# Side-chain preferences of a minibinder against a Mycolicibacterium SRPBCC family protein

A methionine projecting from a strand of the target, an SRPBCC family protein from Mycolicibacterium, marked the site covered by an 88-residue minibinder. With a valine and a leucine, it formed a nonpolar patch bordered by polar and charged side chains.

Target sequence: MAHVEATALVDRNIDELWREIGPFHAVAEWHPMLARVEGSGDEIGALRAAETRDNQHQVERLIALNPEDHRYRYEIMSTDMPVDHYVGDFSARPEDGQHSTVIWSADFEVTAGDETEVASMVRRFLASGVENLARRYA

Starting binder sequence: MTLEELKRLIREAGFPEKAEILVGQLKELEKLIKSGELTPEDKEFGRAVAFETIAVLAEIVESGTPEQKRLAKAYMAYIVEFSRNFDN

Modelled complex:
């Protein structure tokens, strides 16, 4: 089981930030590597079907939602990545009234290739997203 | 992978009415893709059909036999790629 995490400090109040990035479908609006996302909603059980700009697919299901803690968790149903049992965890916490930290982590099994290289690839995808959020609100 | 194989998977996994409707609709959309006759309305409809097909496949990933789960995951990738034809 591999674990990766990416974080970024974002110049945005937690309540304002979470309204914009907390909906499950919103990943399409802020993640720079995603070309297209279709979704069925923002409730537990909702699906998002994503394609990256380099034509990789992911289909994900929302499995836990705690808006009061600014957090959701999801699982991958299908992916082009060589991983299985992938659970993603996306959250934010306030640092002060004008700043928040966004945290995005994943736990997964590597099914093919070098574990360190696959984990680095996954971490890079998460990091690209949270670093873009930091730039977006700078 | 083919739409006829997809139809068989969905039917055998317990969704025979959805297999006929959704895959039938995908086959008609495939004809329009091949002829170059997709309208914007056809593309909107195609995106909805593709996503509903993915939702049925997700049910199969949850409840199917190990072989059905494996096929359902592969067909999710197939349908995501198929849906590129419906981009504006």
């Amino acid at each position: 089981m591999a674990h990766v995490e990416a974080t970024a400090l974002v110049d945005r109040n937690i309540d304002e930030l979470w309204r914009e990035i907390g909906p499950f479908h919103a990943v399409a609006e802020w993640h720079p590597m995603l070309a297209r996302v279709e979704g069925s909603g923002d409730e537990i059980g909702a699906l998002r079907a994503a394609e990256t700009r380099d034509n990789q697919h992911q289909v994900e299901r929302l499995i836990a939602l705690n808006p009061e803690d600014h957090r959701y968790r999801y699982e991958i149903m299908s992916t082009d990545m060589p991983v299985d049992h992938y659970v993603g965890d996306f959250s934010a916490r306030p640092e002060d009234g004008q700043h928040s930290t966004v945290i995005w982590s994943a736990d997964f099994e590597v099914t093919a290739g070098d574990e360190t290289e696959v984990a680095s690839m996954v971490r890079r995808f998460l990091a690209s997203g949270v670093e873009n959020l930091a730039r977006r609100y700078a | 992978m083919t739409l006829e194989e997809l139809k068989r998977l969905i039917r055998e996994a317990g969704f025979p009415e959805k297999a006929e409707i959704l895959v039938g609709q995908l086959k008609e959309l495939e004809k329009l893709i091949k002829s170059g006759e997709l309208t914007p309305e056809d593309k909107e409809f195609g995106r909805a059909v593709a996503f509903e097909t993915i939702a049925v496949l997700a049910e199969i990933v949850e409840s199917g036999t190990p072989e059905q789960k494996r096929l359902a995951k592969a067909y999710m990738a197939y349908i995501v790629e198929f849906s590129r034809n419906f981009d504006n």

Binder helix 3 ran from the target's Glu38 across Leu47 and Val59 to Arg61 and that methionine, Met77. Helix 4 returned past the target's Ser78 and His57 towards Glu51 and Arg36. Structures and binding changes alike came from computational prediction and scoring, not laboratory measurement.

## The central patch and its charged borders

The first candidate carried Met76Trp in helix 4, and computed binding fell sharply. The methionine had nestled against the target's Val59, Met77 and Ser78, whereas the variant could not be placed reliably. A rigid indole was probably too large for this space.

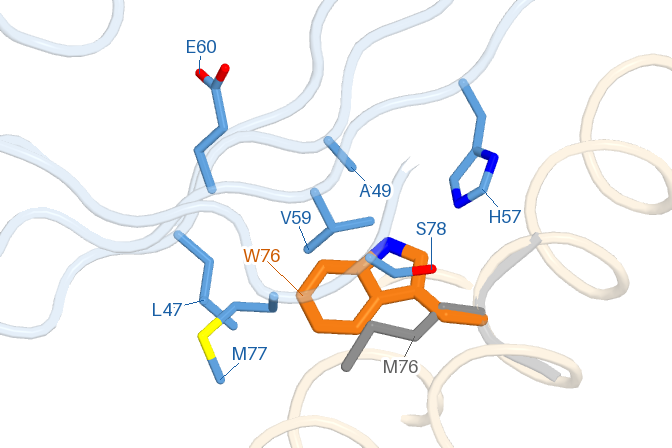
Met76Trp overlaid on the earlier pose near target Val59, Met77 and Ser78, with the old side chain gray, the new one orange and target residues blue. Throughout, dashed lines are the polar contacts of just the one model drawn; the discussion ignores those that don't recur across predictions.

Arg84Glu, near the end of helix 4, left the score about level and was not retained. Arginine had formed a salt bridge with target Glu51 and touched Asn55. The variant docked differently, its glutamate grazing target Met77, so the tie said little about that bridge's value.

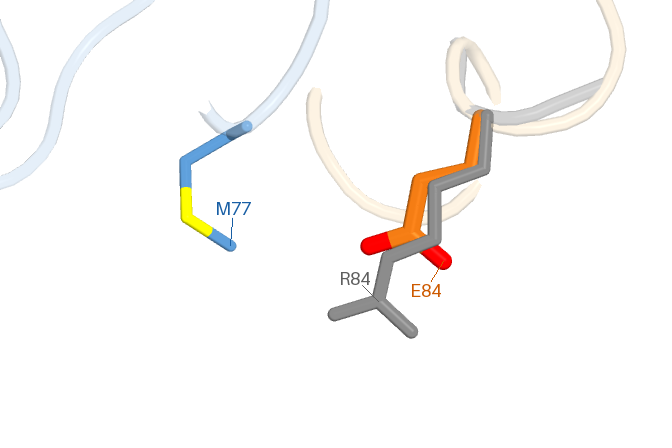
Arg84Glu near target Met77, with the old binder overlaid on the new pose.

With Ile54Tyr in helix 3, the modelled interface deteriorated severely. Isoleucine had rested on target Val59, and no dependable arrangement emerged with tyrosine, suggesting too little room for the ring.

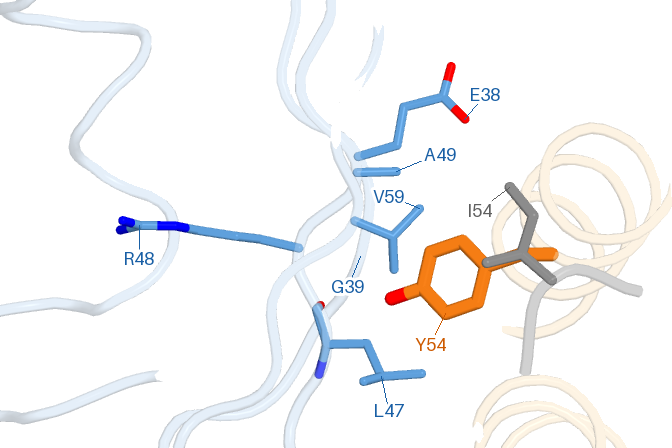
Ile54Tyr near target Leu47, Ala49 and Val59.

The adjacent substitution Ala55Trp was far inferior by the score. Alanine had only brushed target Leu47, and tryptophan left the binder's placement uncertain, perhaps because its double ring could not fit among the existing side chains.

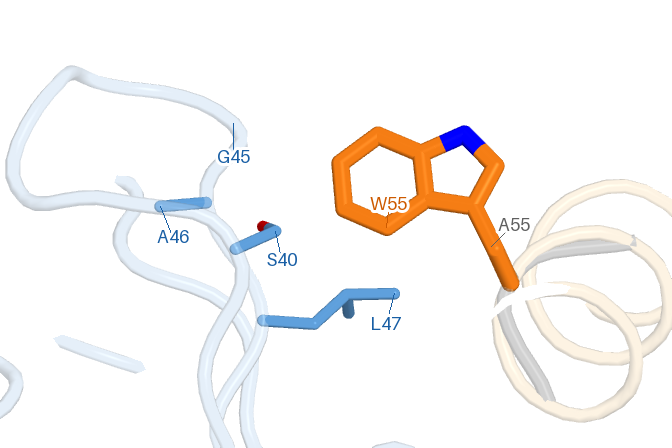
Ala55Trp overlaid on the earlier pose near target Ser40 and Leu47.

Combining Met76Gly with Arg84Asp sent computed binding steeply down. The pair removed both the side chain covering target Val59 and Met77 and the charge that complemented target Glu51. No reliable complex was predicted, and neither substitution could be blamed alone.

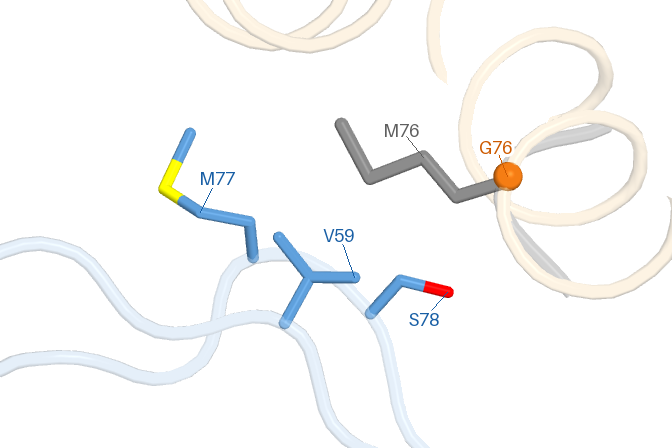
Met76Gly overlaid on the earlier pose near target Val59, Met77 and Ser78.

Glu62Asp, in helix 3, improved the modelled interface greatly and gave the best design so far. Glutamate had lain against target Arg61 and Met77, forming a salt bridge with the arginine but approaching the like-charged target Glu75. Aspartate, one methylene shorter, kept the bridge without that approach, which plausibly relieved repulsion. Binder Lys73 also settled against target Ser78.

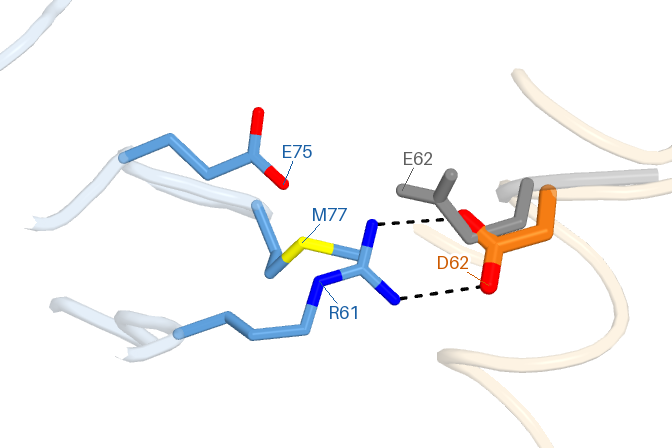
Glu62Asp beside target Arg61, Glu75 and Met77.

## The rim, from target Ser78 to Arg36

On this Asp62 background, Ala77Ile in helix 4 made little difference to the score and was set aside. Both side chains contacted target His57. Binder Glu81 gained contact with that histidine, but binder Asp87 neared the like-charged target Glu38, and binder Arg47 and Ile54 lost their packing against target Glu38 and Val59, respectively. These changes may have cancelled out.

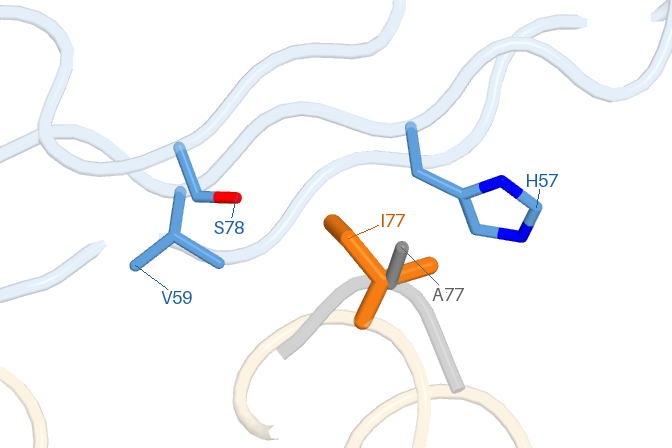
Ala77Ile beside target His57, Val59 and Ser78.

Lys73Gln, a turn earlier in the helix, lowered computed binding substantially. Lysine had leaned on target Ser78 and shared a backbone hydrogen bond with it. The variant adopted another orientation, with glutamine just reaching target Ser40, so lysine may have helped to position helix 4.

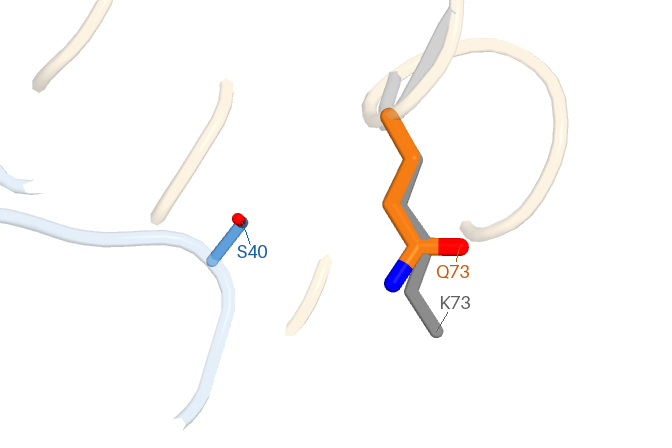
Lys73Gln near target Ser40, with the old binder overlaid on the new pose.

The candidate bearing Arg47Tyr in helix 3 proved far inferior by the score. Tyrosine lay against target Arg36 and Glu38 but could not reproduce arginine's salt bridge to Glu38. Charge pairing appeared to matter more here than aromatic contact.

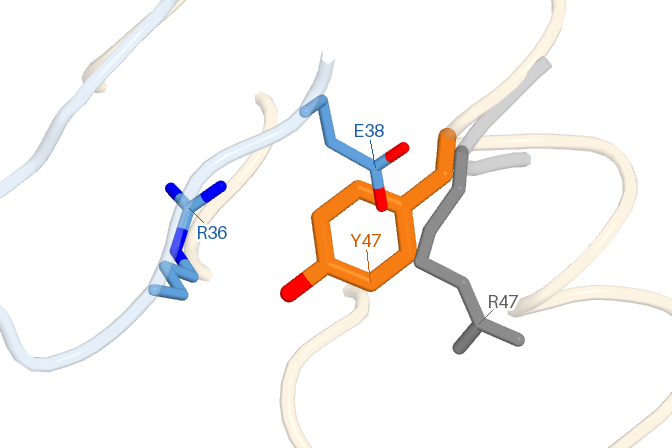
Arg47Tyr beside target Arg36 and Glu38.

Ser63Asn left computed binding essentially unchanged and was not kept. Neither polar side chain at this helix 3 position engaged the target consistently.

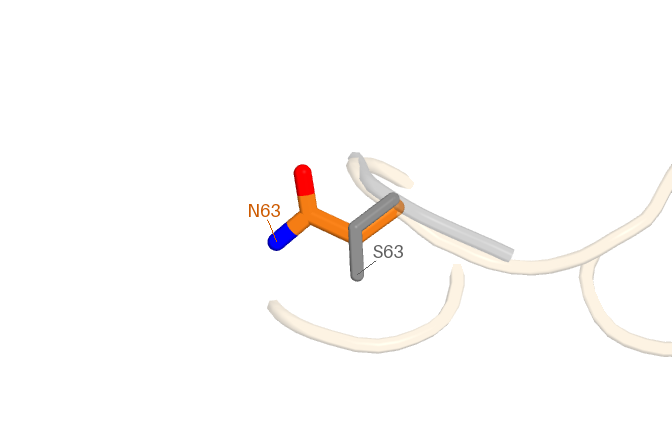
Ser63Asn, with no target residue close enough to be drawn.

When Val61Glu and Asp62Trp were introduced together in helix 3, the modelled interface deteriorated markedly. Position 61 exchanged nonpolar contact with target Met77 for packing and a hydrogen bond at Ser78, while tryptophan covered target Arg61, Glu75 and Met77 without the salt bridge. The binder shifted, its Glu59 now pairing with target Arg61, but its Phe51 and Ile54 left target Leu47 and Val59. The new contacts apparently did not compensate.

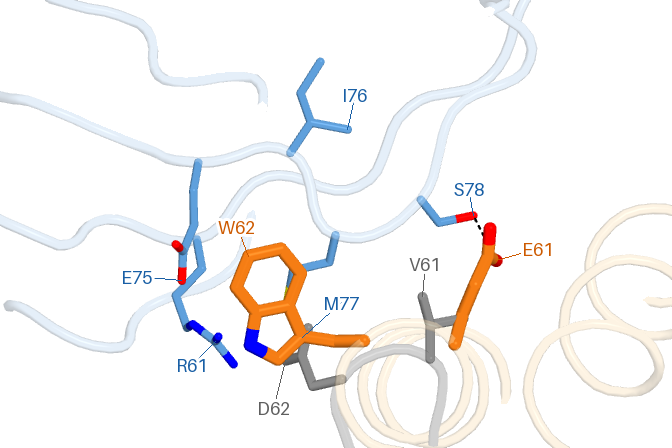
Val61Glu and Asp62Trp near target Arg61, Glu75, Met77 and Ser78, with the old binder overlaid on the new pose.

Glu81Lys in helix 4, paired with Asp87Ala in the following loop, raised computed binding, and both were carried forward. Glutamate had had no stable partner, whereas lysine skimmed target Glu51 and Asn55. Alanine gave up aspartate's salt bridge to target Arg36. A less negative binder may have suited the target's nearby glutamates, although the two contributions were not separated.

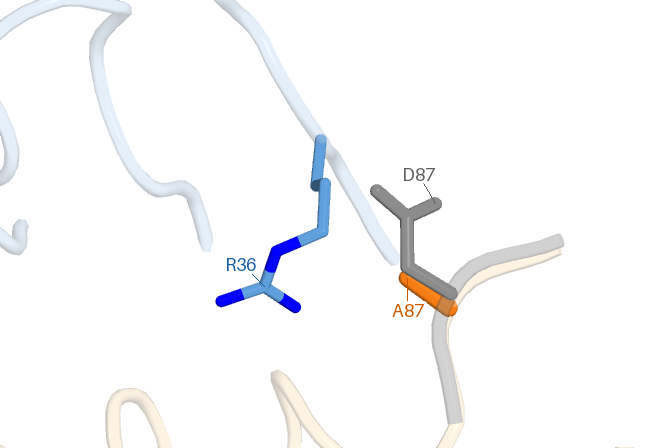
Asp87Ala beside target Arg36.

## The helical faces over target His57, Val59 and Met77

Against the updated design, Asp62Gly with Met76Ser was far inferior by the score. Glycine abandoned the salt bridge to target Arg61, and serine only grazed target His57 and Ser78 where methionine had covered the nonpolar patch. Binder Arg47 also lost its bridge to target Glu38, and binder Lys73 its hydrogen bond to target Ser78. Either substitution, or both, could have been responsible.

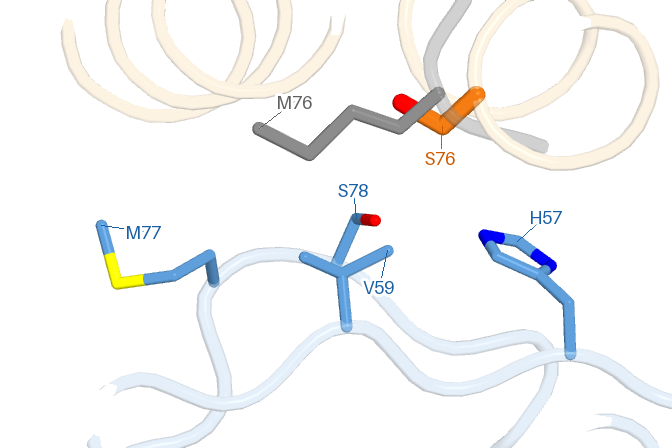
Met76Ser near target His57, Val59, Met77 and Ser78.

With Lys73Ser, computed binding went down. Serine preserved the backbone hydrogen bond to target Ser78 and bonded to the main chain of target Met77, but lacked lysine's packing. Binder Val80 and Ser83 also lost hydrogen bonds to target Arg36. As with glutamine, polarity alone seemed unable to replace lysine's length or charge.

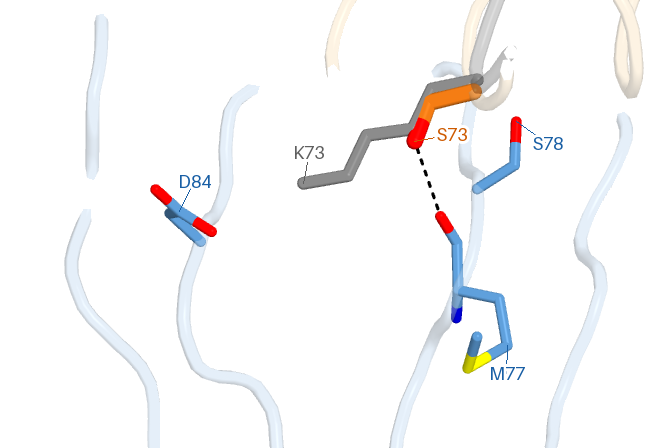
Lys73Ser near target Met77, Ser78 and Asp84.

Val80Lys, in helix 4, caused a large deterioration of the modelled interface. Valine had contacted target Glu51 and His57 and made a backbone hydrogen bond to Arg36. Lysine lay against target Ala49 and His57 without that bond, and binder Arg47 lost its salt bridge. Confining a long, charged side chain here was probably costly.

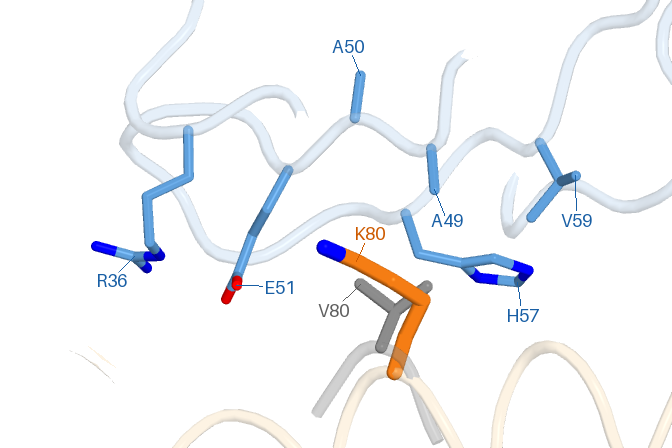
Val80Lys near target Arg36, Ala49, Glu51 and His57.

The Asp62Val candidate was inferior by the score. Valine made only glancing contact with target Arg61 and Met77 and could form no salt bridge, supporting the inference that this position needed a negative charge as well as a short side chain.

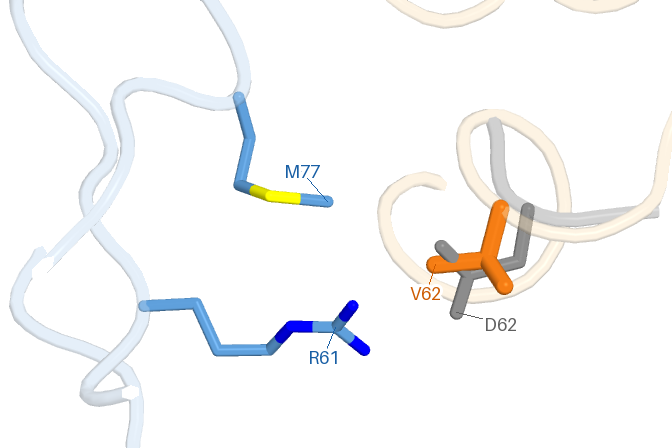
Asp62Val beside target Arg61 and Met77.

After Ala77His, computed binding dropped steeply. Histidine maintained alanine's contact with target His57 and added a hydrogen bond to target Asp80, while binder Val80 lost its backbone bond to target Arg36. These contacts did not readily explain so large a decline.

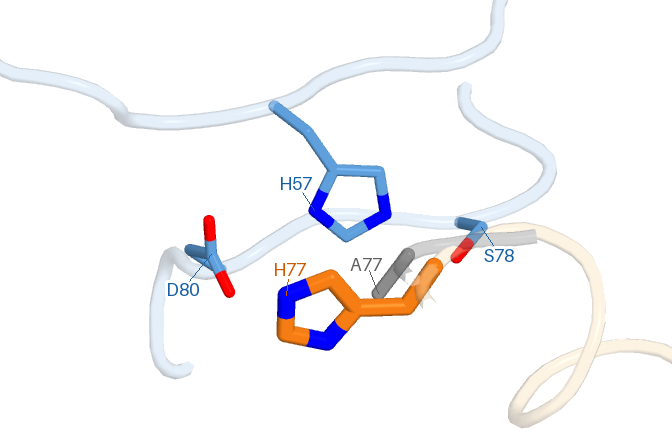
Ala77His near target His57, Ser78 and Asp80.

Ile54Val together with Ala55Tyr scored about level with the best design so far, which stood. Valine preserved the contact with target Val59. Tyrosine lay along target Leu47, which alanine had scarcely reached, and hydrogen-bonded to its backbone, while binder Phe51 lost touch with target Ser40. Position 55 could therefore accept a ring, perhaps because tyrosine is smaller than tryptophan or because valine made room.

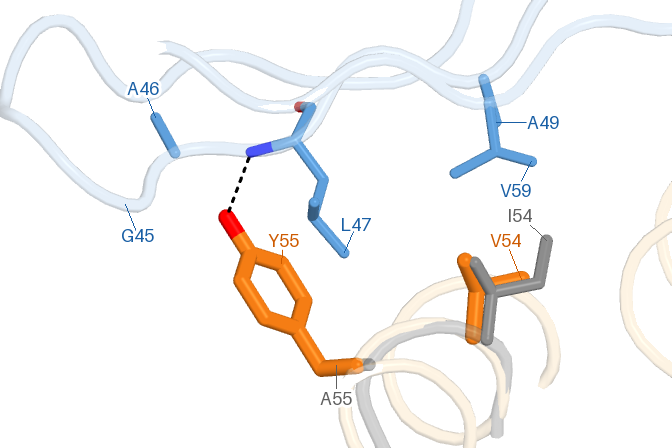
Ile54Val and Ala55Tyr near target Leu47, Ala49 and Val59.

Ala77Ile, now applied to the design containing Lys81 and Ala87, was superior by the score and was retained. Isoleucine extended alanine's contact with target His57 to Ser78 and Thr79. Binder Ala58, Lys81 and Arg84 also gained packing against target Met77, His57 and Arg36, respectively. Since this substitution had earlier been neutral, its benefit seemed to depend on the residues at 81, 87 or both.

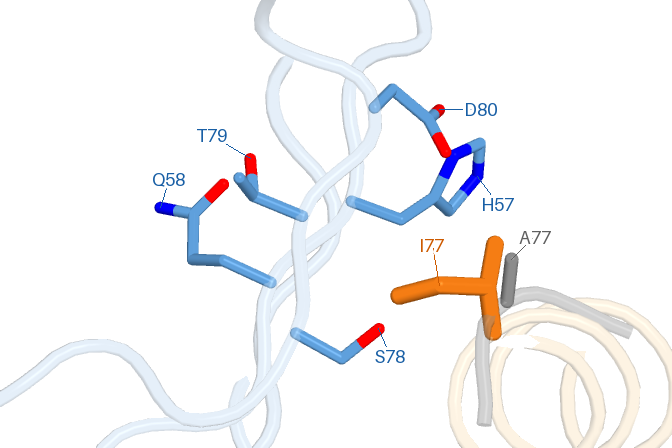
Ala77Ile beside target His57, Ser78 and Thr79.

## The interface as a whole

The best design overall combined Glu62Asp, Ala77Ile, Glu81Lys and Asp87Ala. It was far superior to the start by the score, and its interface was predicted with confidence.

Final binder sequence: MTLEELKRLIREAGFPEKAEILVGQLKELEKLIKSGELTPEDKEFGRAVAFETIAVLAEIVDSGTPEQKRLAKAYMIYIVKFSRNFAN

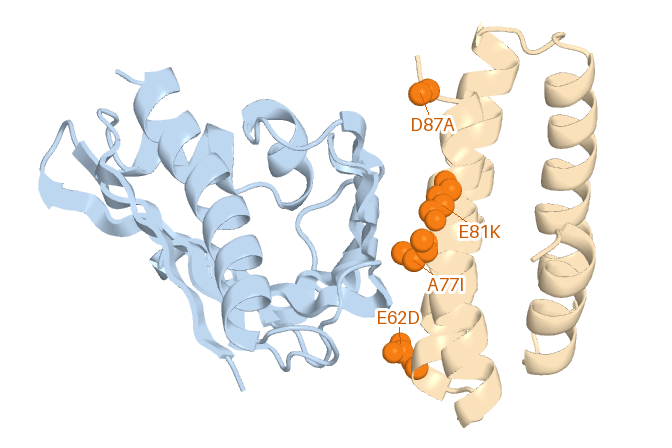
The final complex, with the target pale blue, the binder pale orange and side chains that differ from the start as orange spheres.

The predictions favored a nonpolar centre of closely fitting side chains: binder Met76 over target Val59, Met77 and Ser78, and a branched aliphatic residue at binder position 54 over target Val59. Binder Phe51 on target Leu47, and binder Ala58 and Val61 on target Met77, completed this surface, although none was varied alone. Beside target His57, the preferred binder residues were valine at 80 and isoleucine at 77, the latter in the company of Lys81 and Ala87.

At the border, the predictions favored a short acid at binder position 62, reaching target Arg61 while avoiding Glu75, together with arginine at 47 facing target Glu38 and lysine at 73 along target Ser78. They disfavored tryptophan alone at binder position 55 or 76, tyrosine at 47 or 54, histidine at 77, lysine at 80, shorter polar residues at 73 and loss of the charge at 62.